The starting design is a nanobody that sits across a helix, a neighbouring loop and a strand end of its target, a DUF3888 domain-containing protein. All structures and binding effects described here are computed, not measured.

Target: MIERLIEPISKTIEEHDEPKLWNRGFEKIVKIKKDQTNNVFYVTVQVQTFEGAHNPPYGEETITFQIRGNEINVSNYQHREIPEAEWSKLELR

Starting nanobody: QLQLVESGGGLVQAGGSMRLSCAASRNDDLALYGWHRQAPGKQRELVAKIGIEKSYYADSVKGRFTISRDNTKNTVYLQMNSLKVEDTAVYYCAAYDQGRNRQYWGQGTQVTVSS

A model of the two together, with the target as the first chain:
């Protein structure tokens, strides 16, 4: 499941704004929901973005993917710039 | 290890064009590539970056420079048009390898724009 989302995550982030760096293996699965009626999975993932070698500005990208068999579509996207008060909680290292 | 080798720099007259190339030693279609430059007495700055399908440009080069990638050749290009003396710098290729969470740099290539 997660390996299928690596390219979609990167494409979604750059389509929303610009190409940004994020660390593979640090994505967080926030929620998984199955819609039995339509045989669709909704997977919400959250990644942290950065510049250069883990430099600010830092972003929090929360993306919900709709997954039907081989089809993966974005059903929701939210971006939040991570404020300096929260930089100690970053999982970049 | 990933190696990046820049080529294509040199001397060009203002108003001219030049194309830089950056050959990567292995394929990574998901890598983010960038071109940076450092002029004498200045800090290194981002010029352009390219992801899977989208590009980003610094304001100072928008409309004049184009970044592109050819994944079949593991090569990234920077087409520089309408060059100005202010574009004189050492240009560095960078790649971020998400599989290794590392950023790699080339050795740089000199671009000199004469009036």
């Amino acid at each position: 499941m997660i390996e299928r989302l690596i390219e979609p995550i990167s494409k979604t982030i750059e389509e929303h704004d610009e190409p940004k760096l994020w660390n593979r293996g640090f994505e967080k699965i926030v929620k998984i929901k199955k819609d039995q009626t339509n045989n669709v999975f909704y997977v919400t993932v959250q990644v942290q973005t950065f510049e250069g070698a883990h430099n600010p500005p830092y972003g929090e990208e929360t993306i919900t993917f709709q997954i039907r068999g081989n089809e993966i579509n974005v059903s929701n996207y939210q971006h939040r710039e991570i404020p300096e008060a929260e930089w100690s909680k970053l999982e970049l290292r | 290890q990933l190696q990046l080798v820049e080529s294509g720099g040199g001397l060009v007259q203002a108003g001219g064009s030049m194309r830089l190339s950056c050959a990567a030693s292995r394929n990574d279609d998901l890598a983010l590539y960038g071109w940076h430059r450092q002029a004498p007495g200045k800090q290194r700055e981002l010029v352009a970056k390219i992801g899977i399908e989208k590009s980003y440009y610094a304001d100072s080069v928008k409309g004049r420079f184009t970044i592109s990638r050819d994944n079949t050749k593991n090569t990234v290009y920077l087409q520089m048009n309408s060059l100005k003396v202010e574009d004189t710098a050492v240009y560095y290729c960078a790649a971020y390898d998400q599989g290794r969470n590392r950023q790699y740099w080339g050795q740089g290539t000199q671009v000199t724009v004469s009036s």

Numbering is sequential along each chain, with no antibody scheme applied. In CDR2, Ile52, Glu53 and Lys54 meet the target helix around Glu14, while Lys49 forms salt bridges with target Glu18 and Glu51. In CDR1, Leu30 touches the helix and Leu32 the loop that follows. CDR3 lies along that loop at target Leu21 to Asn23, and also reaches target Phe50, Gly52 and Ala53.

## Asn101Tyr

Asn101 in CDR3 rests against target Asn23. With tyrosine here, the modelled interaction is about as strong as before, so the starting design remains the incumbent. The tyrosine adds contacts with target Phe26 and Arg93 and a hydrogen bond to the Arg24 backbone, for no evident net gain.

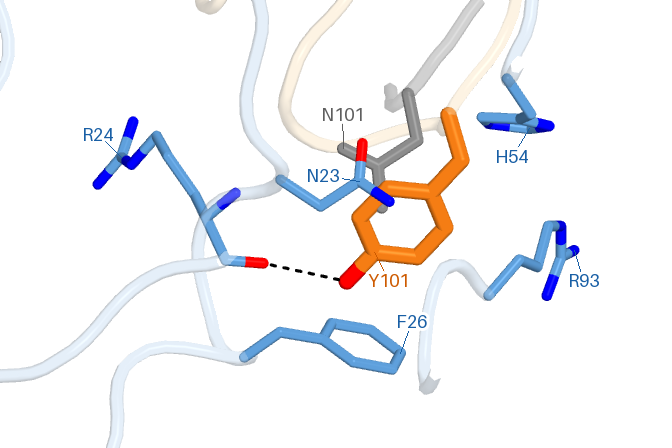
Asn101Tyr, with the old side chain gray, the new one orange, and target Asn23, Arg24, Phe26 and Arg93 blue. Throughout, dashed lines are the polar contacts of just the one model drawn; the discussion ignores those that don't recur across predictions.

## Ile52Val and Asn101Gln

Ile52 lies against target Glu7, Ser10 and Lys11, and Asn101 against target Asn23. This pair weakens the modelled interaction. Gln101 gains target Phe26, but the shorter Val52 loses Ser10. Poorer coverage of the helix may be responsible, though neither mutation is tested alone.

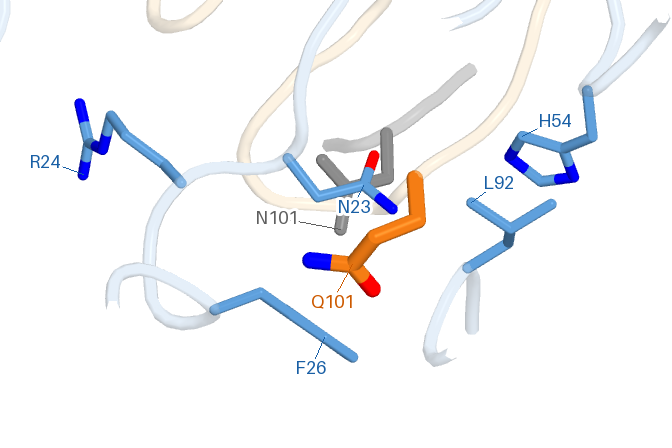
Asn101Gln beside target Asn23, Arg24 and Phe26.

## Ile52Thr

Besides covering the helix, Ile52 hydrogen-bonds through its backbone to target Glu14. The modelled interaction gets weaker with threonine. The mutant cannot be placed reliably, so its contacts are unknown, but a smaller, polar side chain plausibly covers the helix less well.

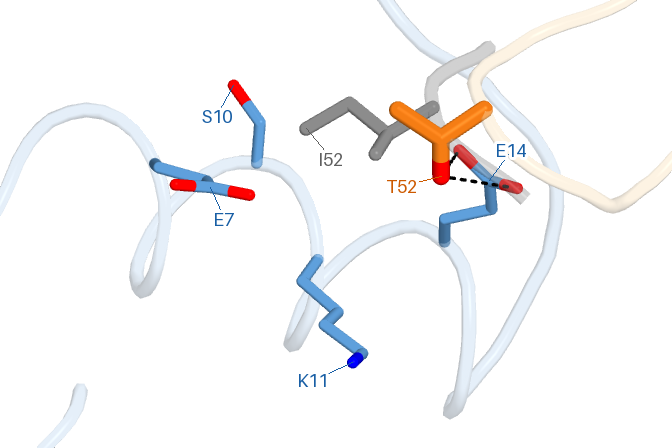
Ile52Thr with target Glu7, Ser10, Lys11 and Glu14.

## Tyr96Trp

Tyr96 in CDR3 sits on target Leu21 and Phe50 and hydrogen-bonds to Asn23. Tryptophan strengthens the modelled interaction, and this mutant becomes the incumbent. Trp96 keeps both hydrophobic contacts and bonds instead to the backbone of target Trp22, while binder Asn101 gains contact with target Arg24. The larger indole probably fits this patch better while still offering a hydrogen-bond donor.

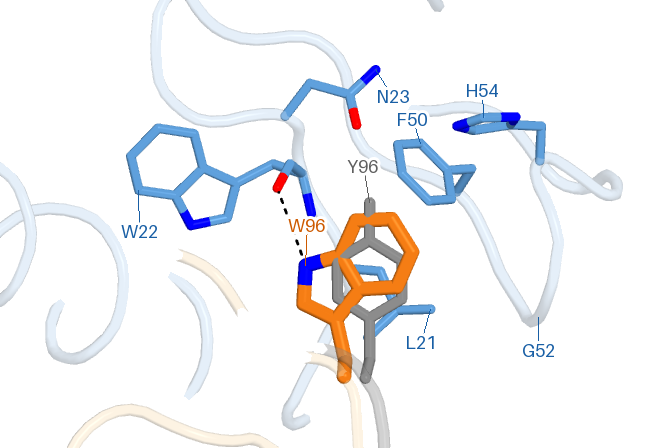
Tyr96Trp among target Leu21, Trp22, Asn23 and Phe50.

## Gly51Ala and Ser55Ala

In CDR2, Gly51 only grazes target Glu14 and Pro19, and Ser55 just brushes Pro19. The two alanines make the modelled interaction much weaker. Ala51 meets Pro19 and Ala55 has no lasting contact. Despite new hydrogen bonds nearby, binder Ile52 loses target Ser10, and binder Trp96 and Gln98 lose contacts with target Trp22. A methyl group at position 51 may nudge the nanobody out of place, but its effect is not isolated.

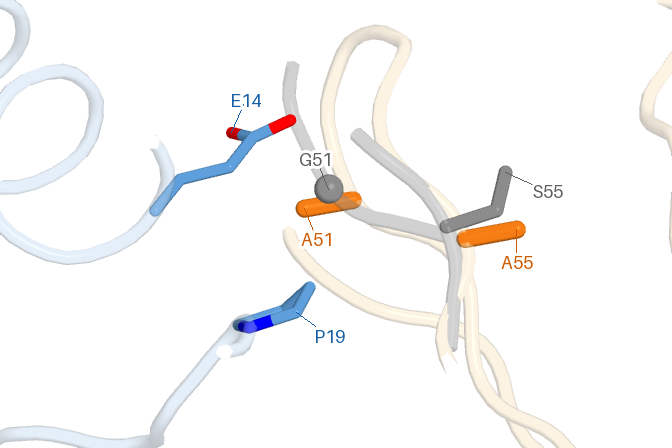
Gly51Ala and Ser55Ala near target Glu14 and Pro19.

## Gln98Glu

Gln98 in CDR3 touches target Trp22 and Arg24 and hydrogen-bonds to the Trp22 backbone. Swapping its amide for a carboxylate leaves the modelled interaction far weaker. No dependable binding geometry emerges. Glutamate has a similar shape but lacks the amide's hydrogen-bond donor, which the target backbone may need.

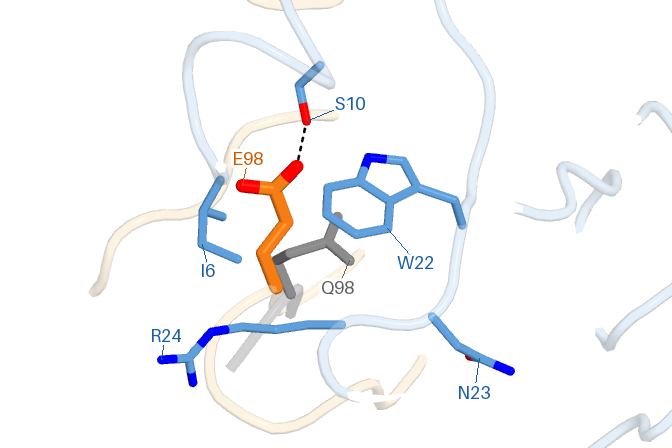
Gln98Glu with target Trp22, Asn23 and Arg24.

## Leu30Lys and Ser55Ile

Leu30 leans on target Glu7, and Ser55 skims target Pro19. Here the modelled interaction weakens sharply. Lysine might seem a natural partner for glutamate, but the mutant's placement is too uncertain for contacts to explain the loss or assign it to either mutation.

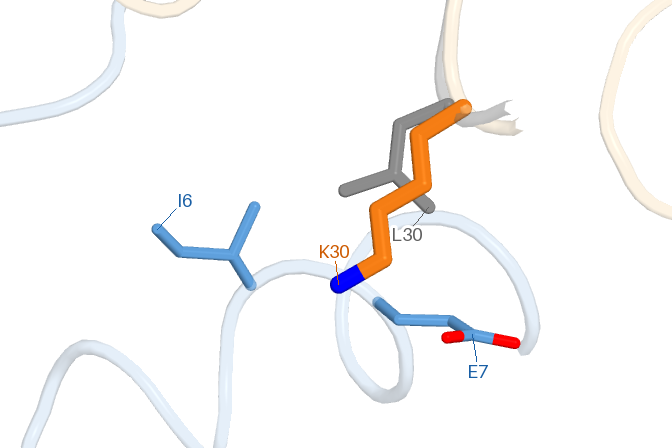
Leu30Lys laid onto the earlier design's pose, near target Ile6 and Glu7.

## Gly99Leu

Gly99 in CDR3 makes only marginal contact with target Arg24. The modelled interaction gets stronger with leucine, which joins Trp96 in the incumbent. Leu99 reaches target Ile6 and its backbone hydrogen-bonds to Arg24, while binder Gln98 gains a hydrogen bond to target Trp22. The benefit may come from hydrophobic contact, a better-seated CDR3, or both.

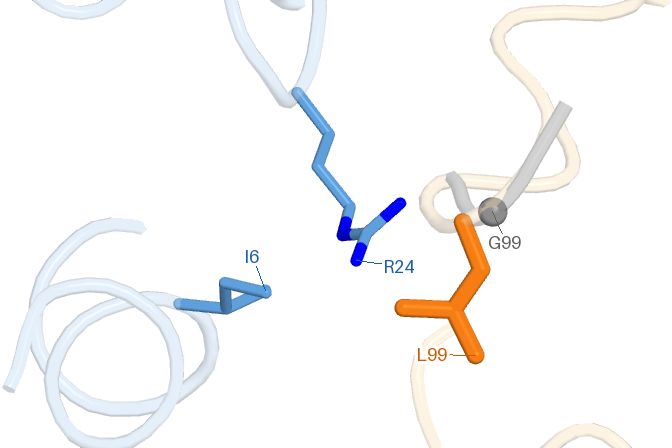
Gly99Leu with target Ile6 and Arg24.

## Asn101Thr

In the incumbent, Asn101 touches target Asn23 and Arg24 and hydrogen-bonds to the Arg24 backbone. Threonine gives a much weaker modelled interaction. It retains only the Asn23 contact, and binder Gln98 loses a hydrogen bond to target Trp22. The branched side chain seems poorly shaped to reach Arg24.

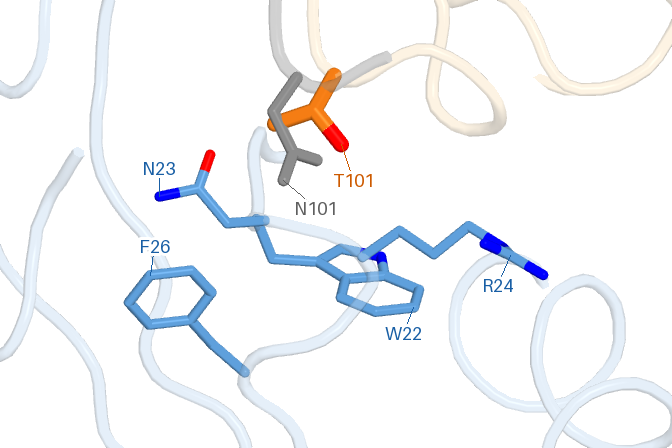
Asn101Thr beside target Trp22, Asn23 and Arg24.

## Asn101Glu

The same asparagine, with its hold on target Asn23 and Arg24, now becomes glutamate. Again the modelled interaction is far weaker. Glu101 stays on Asn23 but bonds to the backbone of target Gly25 instead, apparently a poor substitute for Arg24. Moving a charge partly out of water may add to the cost.

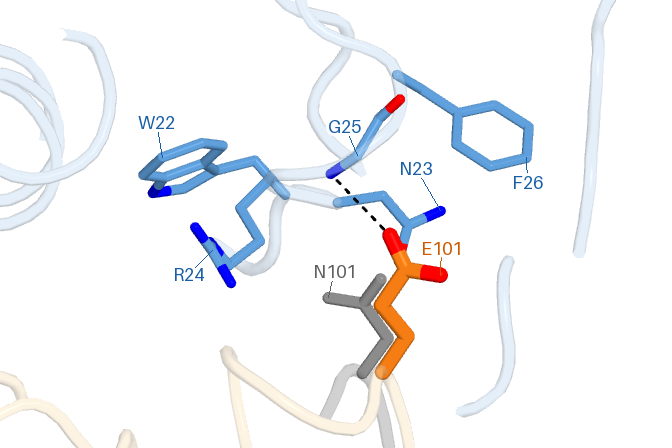
Asn101Glu beside target Asn23, Arg24 and Gly25.

## Ser55Ala and Asn101Ser

Ser55 hardly meets target Pro19, whereas Asn101 engages target Asn23 and Arg24. Together these mutations weaken the modelled interaction. Ala55 makes no persistent contact. Ser101 keeps Asn23 and the bond to the Arg24 backbone but no longer nestles against Arg24. That surviving bond may explain why the loss is milder than with threonine or glutamate, although Ser55Ala clouds the comparison.

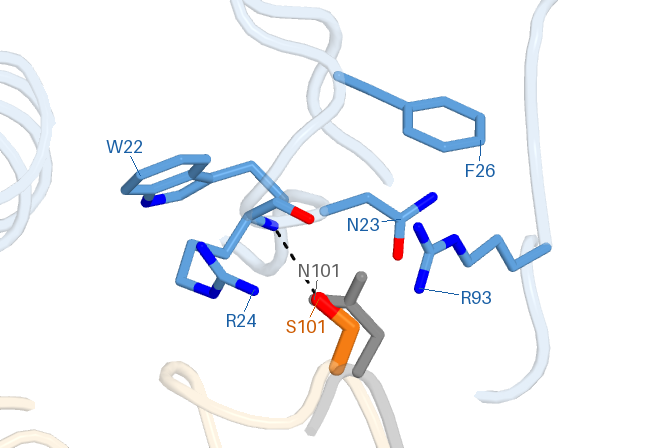
Asn101Ser near target Asn23, Arg24 and Phe26.

## Gln98Tyr

Gln98 now lies against target Trp22 and hydrogen-bonds to both its backbone and its side chain. With tyrosine, the modelled interaction is weaker. The ring still touches Trp22, but those bonds disappear and binder Leu99 loses target Ile6. Like the glutamate result, this suggests that the amide itself matters.

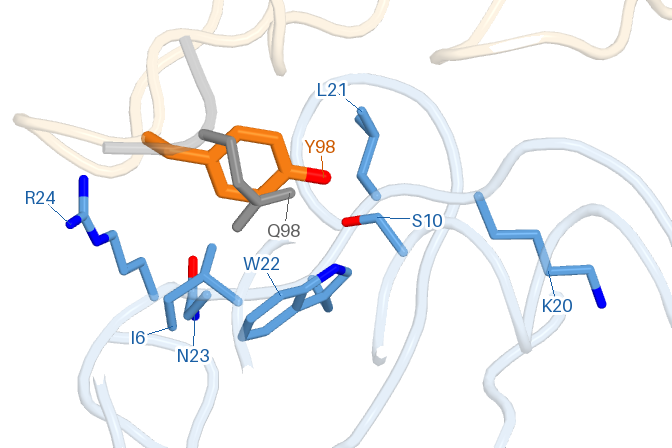
Gln98Tyr with target Ile6, Trp22 and Arg24.

## Lys49Arg and Ile52Lys

Lys49 pairs with target Glu18 and Glu51 and bonds to the Pro19 backbone. Ile52, in this incumbent, touches target Lys11 and bonds to Glu14. The double mutant's modelled interaction is much weaker. Arg49 preserves the lysine's contacts and adds packing, whereas Lys52 keeps only its backbone bond. Binder Glu53 also loses its salt bridge to target Lys11. Repulsion between Lys52 and that target lysine is plausible, though Arg49 could contribute to the loss.

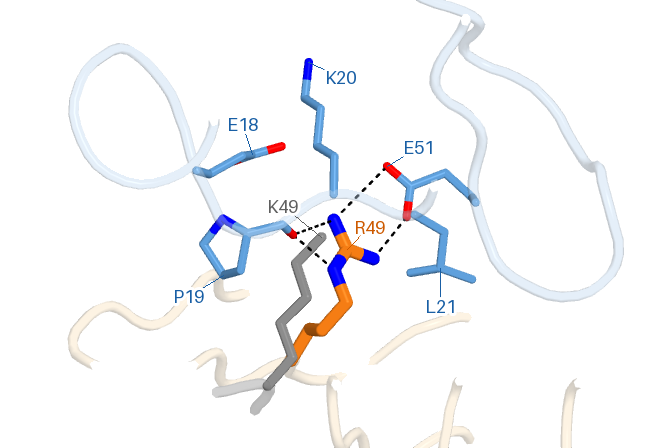
Lys49Arg among target Glu18, Pro19, Leu21 and Glu51.

## Leu32His and Glu53Ile

Leu32 covers target Pro19, Lys20 and Leu21. Glu53 forms a salt bridge with target Lys11 but sits close to the like-charged Glu15. The modelled interaction grows stronger, and both mutations enter the incumbent. Ile53 lies along target Lys11, Glu14 and Glu15, while His32 keeps only Leu21 and binder Leu99 loses target Ile6. Added packing and relief of repulsion probably outweigh the lost salt bridge, but the histidine's share is unknown.

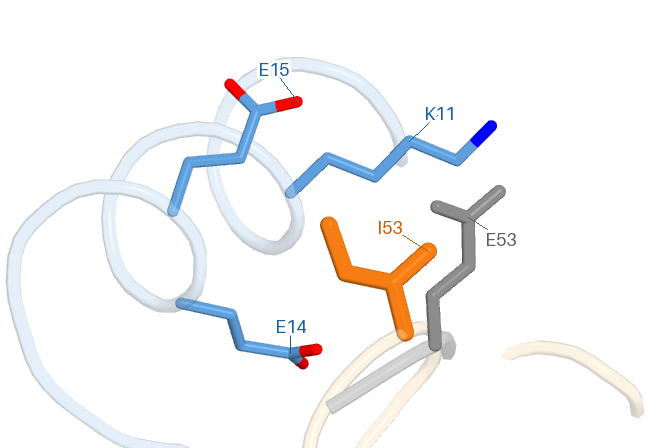
Glu53Ile against target Lys11, Glu14 and Glu15.

## His32Arg and Arg100Ile

His32 touches target Leu21, while Arg100 in CDR3 has no stable partner on the target. A weaker modelled interaction results. Arg32 keeps Leu21 and adds a hydrogen bond to target Ser10, and Ile100 likewise finds no partner. These contacts do not explain the decline.

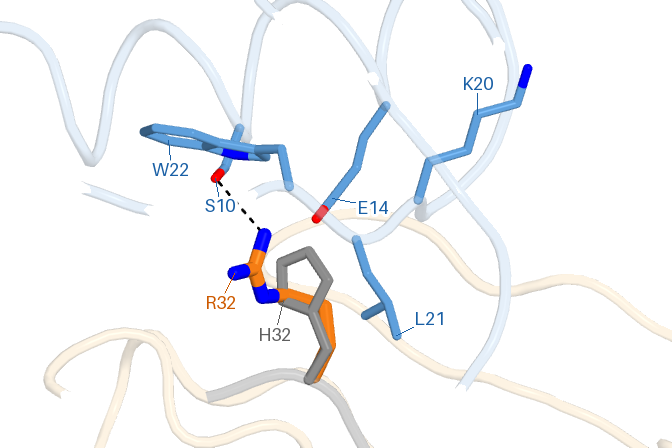
His32Arg near target Ser10, Glu14 and Leu21.

## Lys54Arg and Gln103Tyr

Lys54 rests on target Glu14 and Pro19, hydrogen-bonding to Glu14. Gln103 in CDR3 touches target Gly52 and bonds to the Ala53 backbone. The pair makes the modelled interaction stronger and is carried forward. Arg54 keeps the same neighbours, while Tyr103 trades the hydrogen bond for packing against target Leu21, Gly52 and Ala53. Binder Trp96 also gains contact with target Trp22 and Asn23. Broader aromatic packing may explain the gain, though neither mutation is isolated.

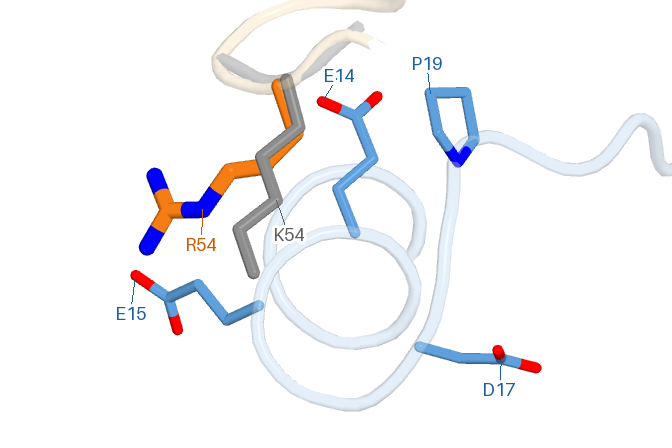
Lys54Arg with target Glu14, Glu15, Asp17 and Pro19.

## The resulting design and the target's preferences

The best design combines Leu32His, Glu53Ile, Lys54Arg, Tyr96Trp, Gly99Leu and Gln103Tyr. Its modelled interaction is far stronger than the starting design's, and its interface is predicted with confidence.

Final nanobody: QLQLVESGGGLVQAGGSMRLSCAASRNDDLAHYGWHRQAPGKQRELVAKIGIIRSYYADSVKGRFTISRDNTKNTVYLQMNSLKVEDTAVYYCAAWDQLRNRYYWGQGTQVTVSS

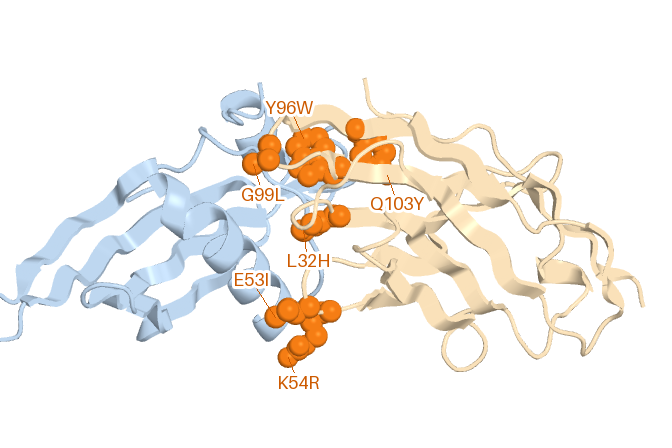
The whole final complex, with the target pale blue, the binder pale orange and side chains that differ from the start as orange spheres.

Around target Leu21 and Phe50, the predictions favor aromatic bulk: tryptophan at binder position 96 and, tested only alongside Arg54, tyrosine at 103. Along target Trp22 to Arg24 they favor hydrogen bonds from the neutral amides of binder Gln98 and Asn101 and the backbone of Leu99. On the helix they favor isoleucine at binder position 52 and, tested only alongside His32, at 53, with the CDR2 backbone bonded to target Glu14. Binder Lys49 supplies a positive charge for target Glu18 and Glu51.

The predictions argue against glutamate at binder positions 98 and 101, tyrosine at 98, threonine at 101, and smaller or polar residues at 52. Changes at Leu30, Gly51 and Ser55 also warrant caution, although the evidence comes only from double mutants.